User: The target is a DUF3850 domain-containing protein from Alteromonadaceae.

Target sequence: MQSGITRFTQVGDWIFEVKMVRALRVEKYGQPYDAVSTLTANGDNLYIDTQLTRQHNELSREDCMAFYEFARQLEMKQIQYDKLRNGERQSRIVEIVENQRPRAQVHLARVK

Starting nanobody, numbered sequentially along the chain: QVQLQESGGGLVQAGGSLRLSCAASERISSILVIGWYRQAPGKEREFVATITAYGNISYADSVKGRFTISRDNAKNTVYLQMNSLKPEDTAVYYCAALRYEDGEFIYYWGQGTQVTVSS

In silico complex, binder last:
């Protein structure tokens, strides 16, 4: 069992899916945070929407490392994010190489 | 721009060992993830082993227990120790690094080194 985050949990006839995660950049939970990100899982794609609230205009390398590691643990195959260049929003995708495999099967029959 | 140079490939008998090296043109500590892929003739490229800047290591199931990834930050080099080699391990082995630069995640790839394991 790989250490990480369980994306699907079955309880009785219900399947609970982690669909959206709120990430907080803060020293301690409950204190004011200076960044919040909403991560939305769509299939094997994790979309990252980050809002910086104090004097920060961009993610640091350490921030991006944390997001990559989190997405890897969530077993996502890719991260999608937006980049603003010359006033134009551009979508970007990065693959999470550790989670790639040759042609994934559709897993609907396995969930039961 | 990061340049990666693999070395250490060659011909080896089944059961033998090889050590691959990947020298990076920039400091490894600035790289988010670095590691190894391989591609055999007629097959898709597959993940082999990676190490993150946090030191987290991942292996493909097919190589666990036989291959060991390590890094030497002073030499700017990542190693893949391959033990108990099998003919199925025959492939071109690529070093790859992920960086975050200028608002983008960017993968850099080496040229590859051939590993051939004979029966």
């Amino acid at each position: 069992m790989q250490s990480g985050i369980t994306r699907f949990t079955q309880v009785g006839d219900w399947i609970f899916e982690v669909k959206m995660v709120r990430a907080l950049r803060v020293e301690k939970y409950g204190q004011p945070y200076d960044a919040v990100s909403t991560l939305t899982a769509n299939g094997d794609n994790l979309y990252i929407d980050t809002q910086l609230t104090r004097q920060h205009n961009e993610l640091s390398r350490e921030d991006c490392m944390a997001f990559y590691e989190f997405a890897r643990q969530l077993e996502m195959k890719q991260i999608q994010y937006d980049k603003l260049r010359n006033g134009e929003r551009q979508s970007r995708i990065v693959e999470i190489v550790e989670n790639q495999r040759p042609r994934a099967q559709v897993h609907l029959a396995r969930v039961k | 721009q990061v340049q990666l140079q693999e070395s250490g490939g060659g011909l080896v008998q089944a059961g033998g060992s090889l050590r691959l090296s990947c020298a990076a043109s920039e400091r490894i500590s600035s790289i988010l993830v670095i590691g190894w892929y391989r591609q055999a003739p007629g097959k898709e490229r597959e993940f082999v082993a990676t190490i993150t800047a946090y030191g987290n290591i991942s292996y493909a199931d097919s190589v666990k227990g036989r291959f060991t990834i390590s890094r030497d930050n002073a030499k700017n080099t990542v190693y893949l120790q391959m033990n108990s080699l099998k003919p199925e391990d025959t492939a071109v082995y690529y070093c790859a690094a992920l960086r975050y630069e200028d608002g983008e995640f960017i993968y850099y790839w080496g040229q590859g080194t051939q590993v051939t394991v004979s029966s």

All structures and binding outcomes here are computed predictions, not assay measurements.

The first step is Y100W in the binder's CDR3, where the tyrosine rests against target C64. What happens?

Model: Predicted affinity rises, and this variant becomes the parent. W100 keeps target C64, adds packing with L59 and Y81, and hydrogen-bonds to the L59 backbone. The larger indole probably fills this site better while supplying a well-placed NH. Binder S29 also gains a backbone hydrogen bond to target R61.

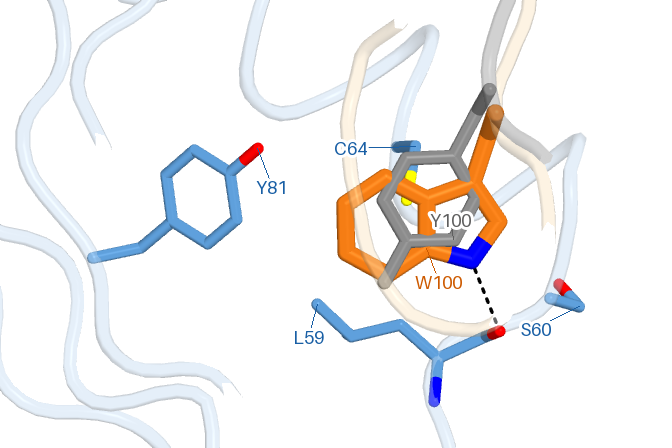
Y100W, with the old side chain gray, the new one orange, and target L59, S60, C64 and Y81 blue. Throughout, dashed lines are the polar contacts of just the one model drawn; a bond that most other predictions lack is treated as absent in the text.

User: Binder S29 in CDR1 now has that bond, and T50 in CDR2 both packs against and hydrogen-bonds to target E98. What about S29D+T50Q?

Model: It ranks lower, so the parent stays. The pose shifts and D29 has no lasting contact. Binder Q50 still bonds to target E98, as S58 now does, but no longer packs there. Either loss could be responsible.

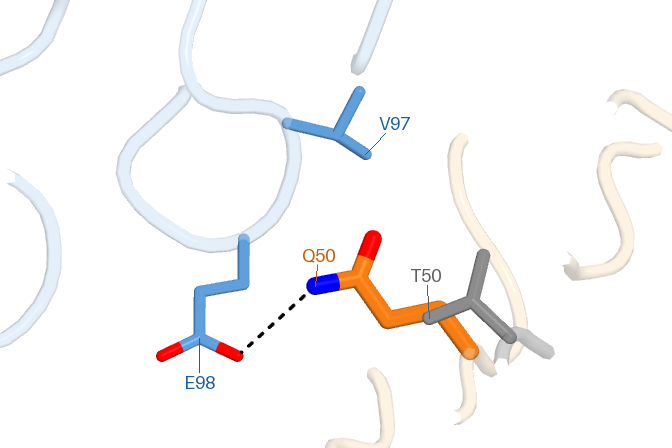
T50Q beside target V97 and E98.

User: Next is S30D+N56S. Binder S30 in CDR1 only grazes target R61, and N56 in CDR2 grazes target E69.

Model: The pair ranks higher and is carried forward. In a shifted pose, S56 hydrogen-bonds to target E69 and R72, and binder T52 also bonds to E69, while D30 stays peripheral. This polar network may outweigh the lost backbone bonds from binder S29 and D102 and the approach of binder R99 to target R61, though neither change is isolated.

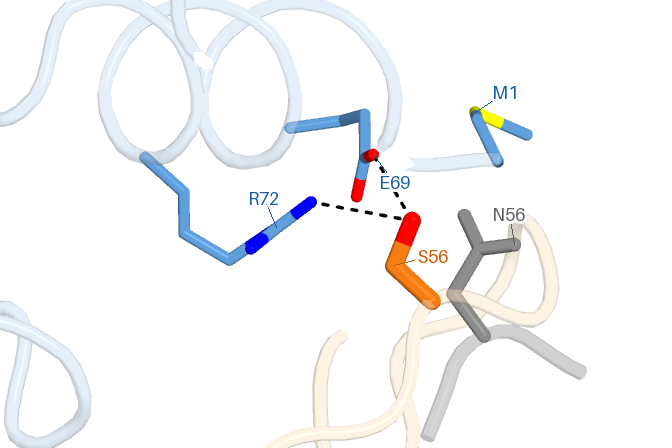
N56S with target E69 and R72.

User: How does Y54F+G103D fare? Binder Y54 in CDR2 lies against the target helix at M65, A66 and E69; G103 in CDR3 skims target Y81 and K83.

Model: The modelled interaction gets weaker. F54 retains only target M65, binder T52 loses its bond to target E69, and D103 remains marginal. Reduced contact with the helix is plausibly costly, but so is giving up glycine's flexibility.

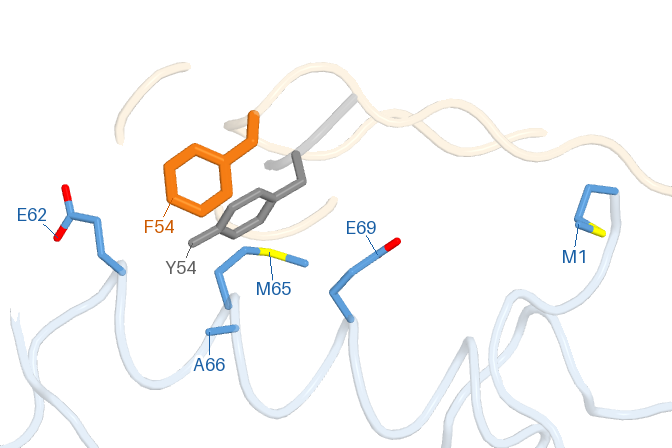
Y54F near target M65, A66 and E69.

User: Consider W100V+F105W in CDR3. W100 contacts target L59, C64 and Y81; F105 sits among target C64, I79, Y81 and V94, with a backbone bond to Y81.

Model: Predicted affinity falls sharply. V100 reaches only target R61 and C64. W105 spreads to target I48 and L59 and bonds to the C64 backbone, but the Y81 bond disappears. A bigger ring at 105 apparently cannot replace the one at 100, and may itself disturb the loop.

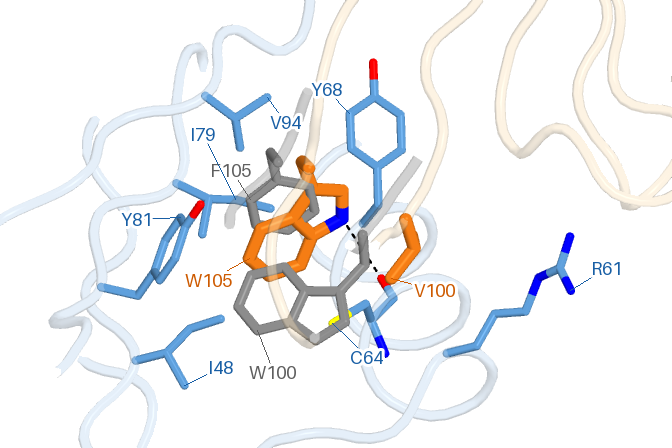
W100V+F105W among target I48, R61, C64, I79, Y81 and V94.

User: And V33I+G103D? Binder V33 in CDR1 leans on target Y68, while G103 again just brushes target Y81 and K83.

Model: This is expected to hurt. I33 adds target M65 and D103 packs against K83, but binder L32, T52 and W100 lose contacts with target C64, E69 and L59, respectively. The additions may unsettle more useful interactions.

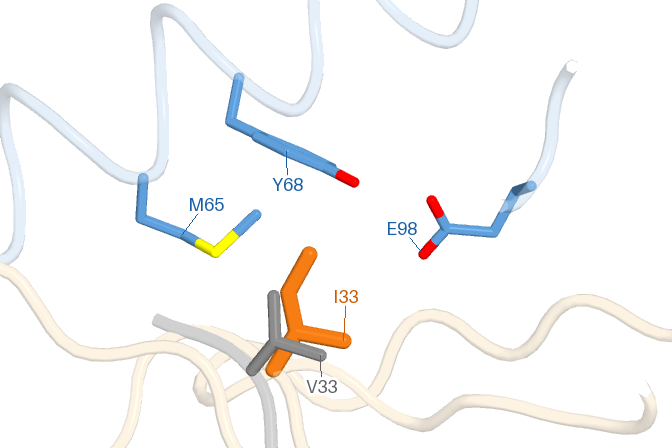
V33I with target M65, Y68 and E98.

User: In CDR3, L98 touches target Y68 and V94, and E104 forms salt bridges with target K83 and R92. What does L98I+E104S do?

Model: It ranks far lower. I98 loses target V94, and S104 offers K83 and R92 only neutral hydrogen bonds. Lost charge pairing probably matters, though poorer packing may contribute.

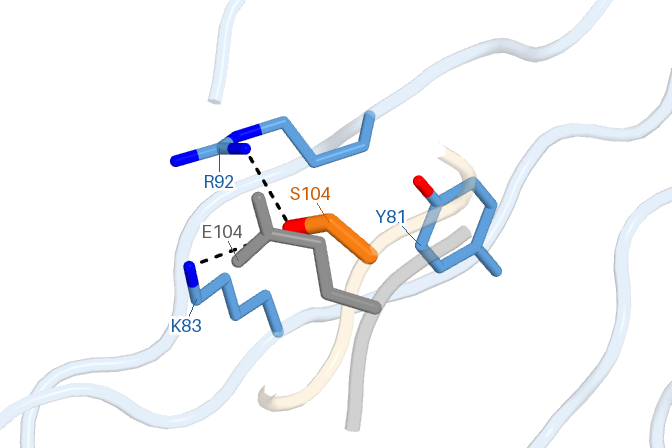
E104S facing target Y81, K83 and R92.

User: What about S29L alone? The serine now hardly reaches target M65.

Model: Predicted affinity is about the same, and the parent stays. Leucine is equally peripheral, so its extra hydrophobic surface presumably goes unused.

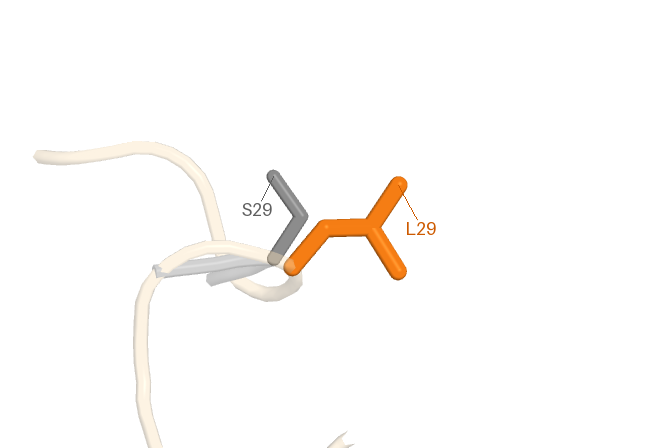
S29L, with no target residue near enough to draw.

User: Next comes L32I+Y107R. Binder L32 in CDR1 meets target C64 and M65; Y107 in CDR3 lightly touches target V94, E95 and V97.

Model: The modelled interaction gets stronger, making this the parent. I32 adds target Y68, and R107 hydrogen-bonds to the E95 backbone. Binder S58 gains a bond to target R72, and W100 gains packing with target R61. A closer fit along the helix may explain it, but the changes cannot be credited separately.

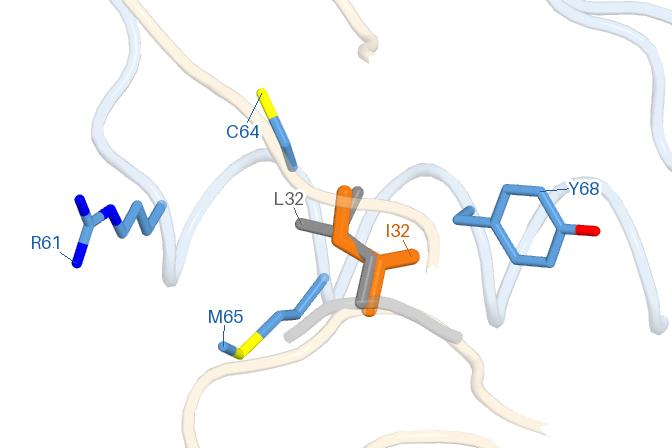
L32I against target R61, C64, M65 and Y68.

User: Binder V33 contacts target Y68, and T52 in CDR2 hydrogen-bonds to target E69. How does V33M+T52W compare?

Model: Predicted affinity falls a long way. M33 adds target E98, and W52 covers M65, Y68 and E69 without the hydrogen bond. Binder I32 loses target C64 and Y68, suggesting crowding that new salt bridges from binder D102 cannot offset.

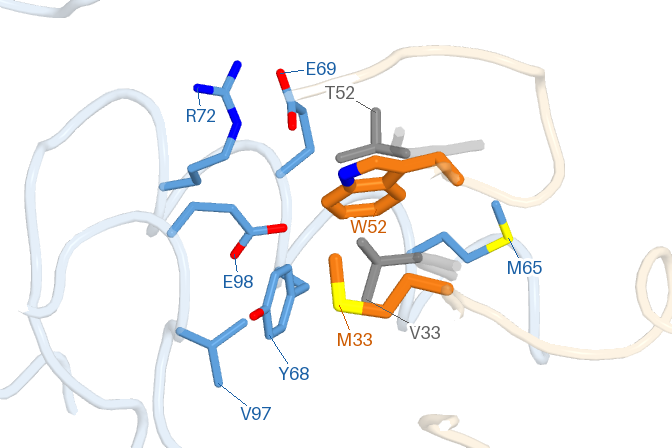
V33M+T52W around target M65, Y68, E69 and E98.

User: What of S58F+W100K? Binder S58 in CDR2 bonds to target R72 and touches E98; W100 engages target L59, R61, C64 and Y81.

Model: It ranks much lower, with no reliable pose from which to read contacts. Lysine near target R61 could be repelled, and phenylalanine cannot make serine's hydrogen bond, but both explanations are conjecture.

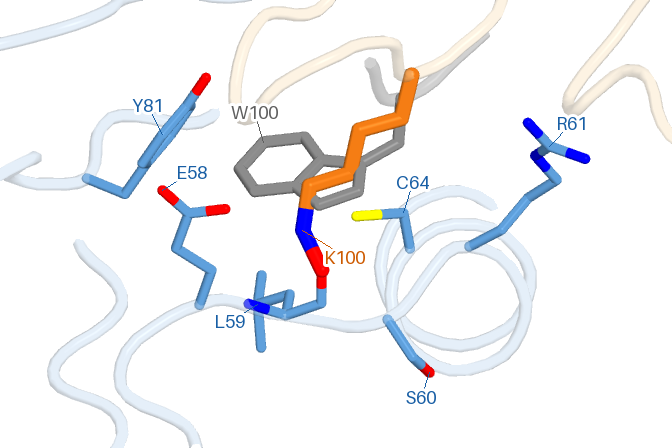
W100K with target L59, R61, C64 and Y81.

User: In CDR3, R99 sits near the similarly charged target R61, and G103 skirts target Y81 and K83. Does R99E+G103H matter?

Model: The ranking hardly moves, and the parent is kept. E99 has no stable contact, H103 meets target E58, and binder D102 gains a salt bridge with target K83. These seemingly favorable shifts do not explain the flat result.

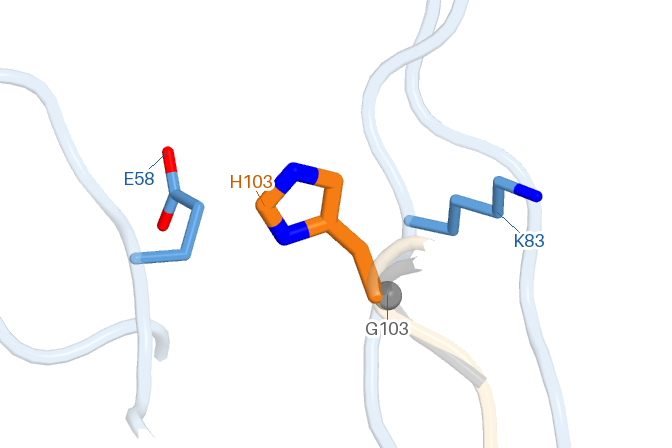
G103H near target E58 and K83.

User: And I32P+W100Q? I32 nestles against target C64, M65 and Y68, while W100 has its packing and its bond to target L59.

Model: The modelled interaction gets far weaker, and the binder cannot be placed confidently. Proline may distort CDR1, and glutamine lacks the indole's broad surface; either could be damaging.

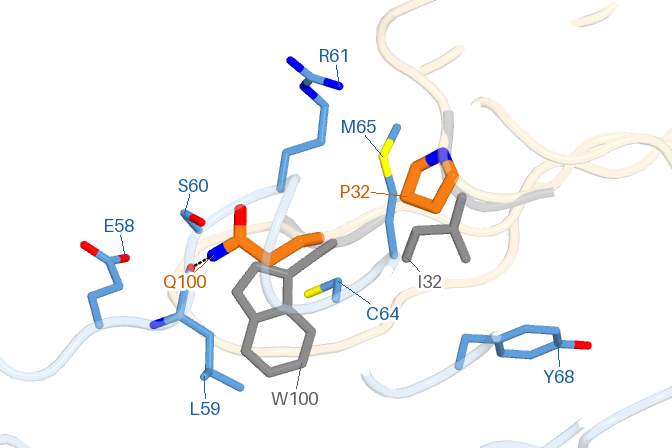
I32P+W100Q beside target L59, R61, C64, M65 and Y68.

User: What does V33R do by itself, replacing the valine on target Y68?

Model: Predicted affinity holds roughly level, so valine stays. R33 packs against target Y68 and V97 and bonds to Y68 and the E95 backbone. Binder S58 and R107 lose their hydrogen bonds, perhaps cancelling the gain. Size at 33 alone therefore seems unlikely to explain the earlier losses.

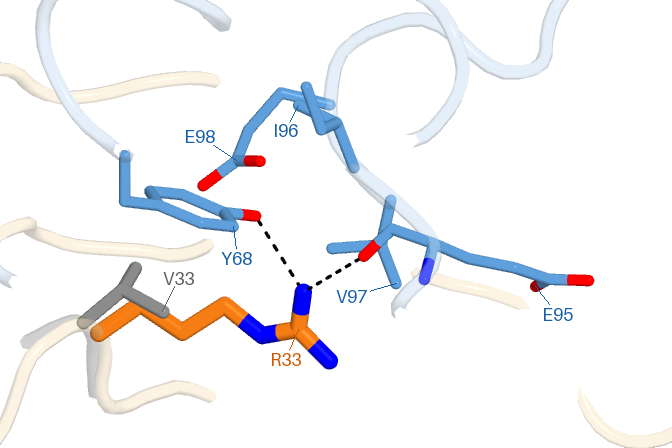
V33R with target Y68, E95 and V97.

User: How about W100V+R107L? W100 spans target L59, R61, C64 and Y81, and R107 bonds to the target's E95 backbone.

Model: This is expected to hurt greatly. V100 keeps only target C64, L107 makes no consistent contact, and binder E104 loses its salt bridge with target K83. Removing tryptophan is the likeliest cause, since every pair that does so ranks far lower.

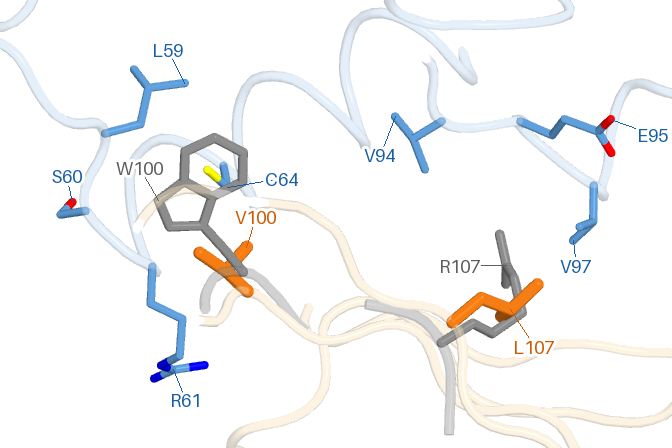
W100V+R107L near target L59, R61, C64 and E95.

User: And S29M+R107M, with S29 at the fringe of target M65 and R107 bonded to target E95?

Model: It ranks about level with the parent and is not adopted. M29 stays peripheral, M107 has no persistent contact, and binder S58 loses its bond to target R72. That suggests the arginine's hydrogen bond is dispensable.

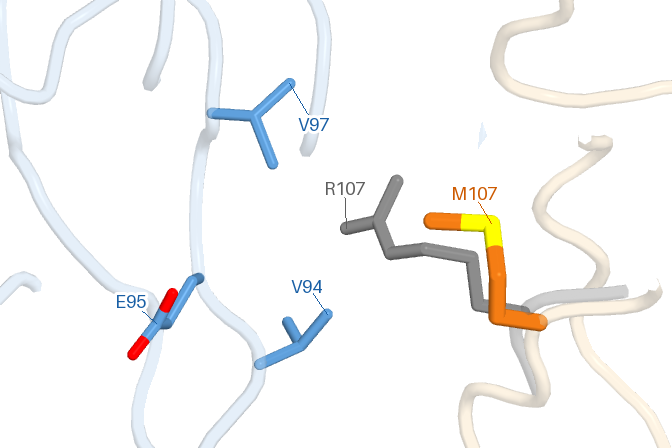
R107M alongside target V94, E95 and V97.

User: Which design is best overall, and what does this target want?

Model: Y100W+S30D+N56S+L32I+Y107R ranks far higher than the start and has a confidently predicted interface.

Its sequence: QVQLQESGGGLVQAGGSLRLSCAASERISDIIVIGWYRQAPGKEREFVATITAYGSISYADSVKGRFTISRDNAKNTVYLQMNSLKPEDTAVYYCAALRWEDGEFIRYWGQGTQVTVSS

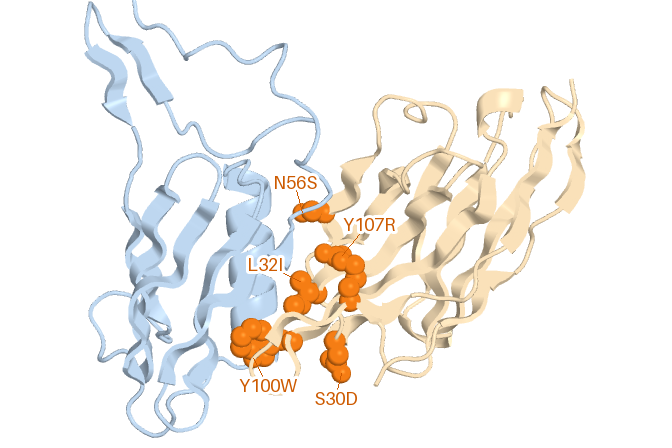
The final complex, with the target pale blue, the binder pale orange and side chains differing from the start as orange spheres.

The predictions favor a hydrophobic core around target C64, M65, Y68, Y81 and V94. Tryptophan at binder position 100 has the clearest support, combining broad packing with a bond to the target backbone. Binder F105 and Y54 add aromatic surface, I32, V33 and L98 add aliphatic packing, and framework Y37 and F47 cover target V97.

Around that core, they favor small hydroxyl side chains at binder 50, 52, 56 and 58, facing target E69, R72 and E98, and an acid at 104 for target K83 and R92. These preferences rest on paired changes and are less certain. Binder positions 29, 99 and 107 appear more tolerant.

They disfavor replacing W100, putting bulky groups at the small CDR2 positions, and probably neutralizing E104. Extra contacts are not expected to help when they displace those already carrying the interface.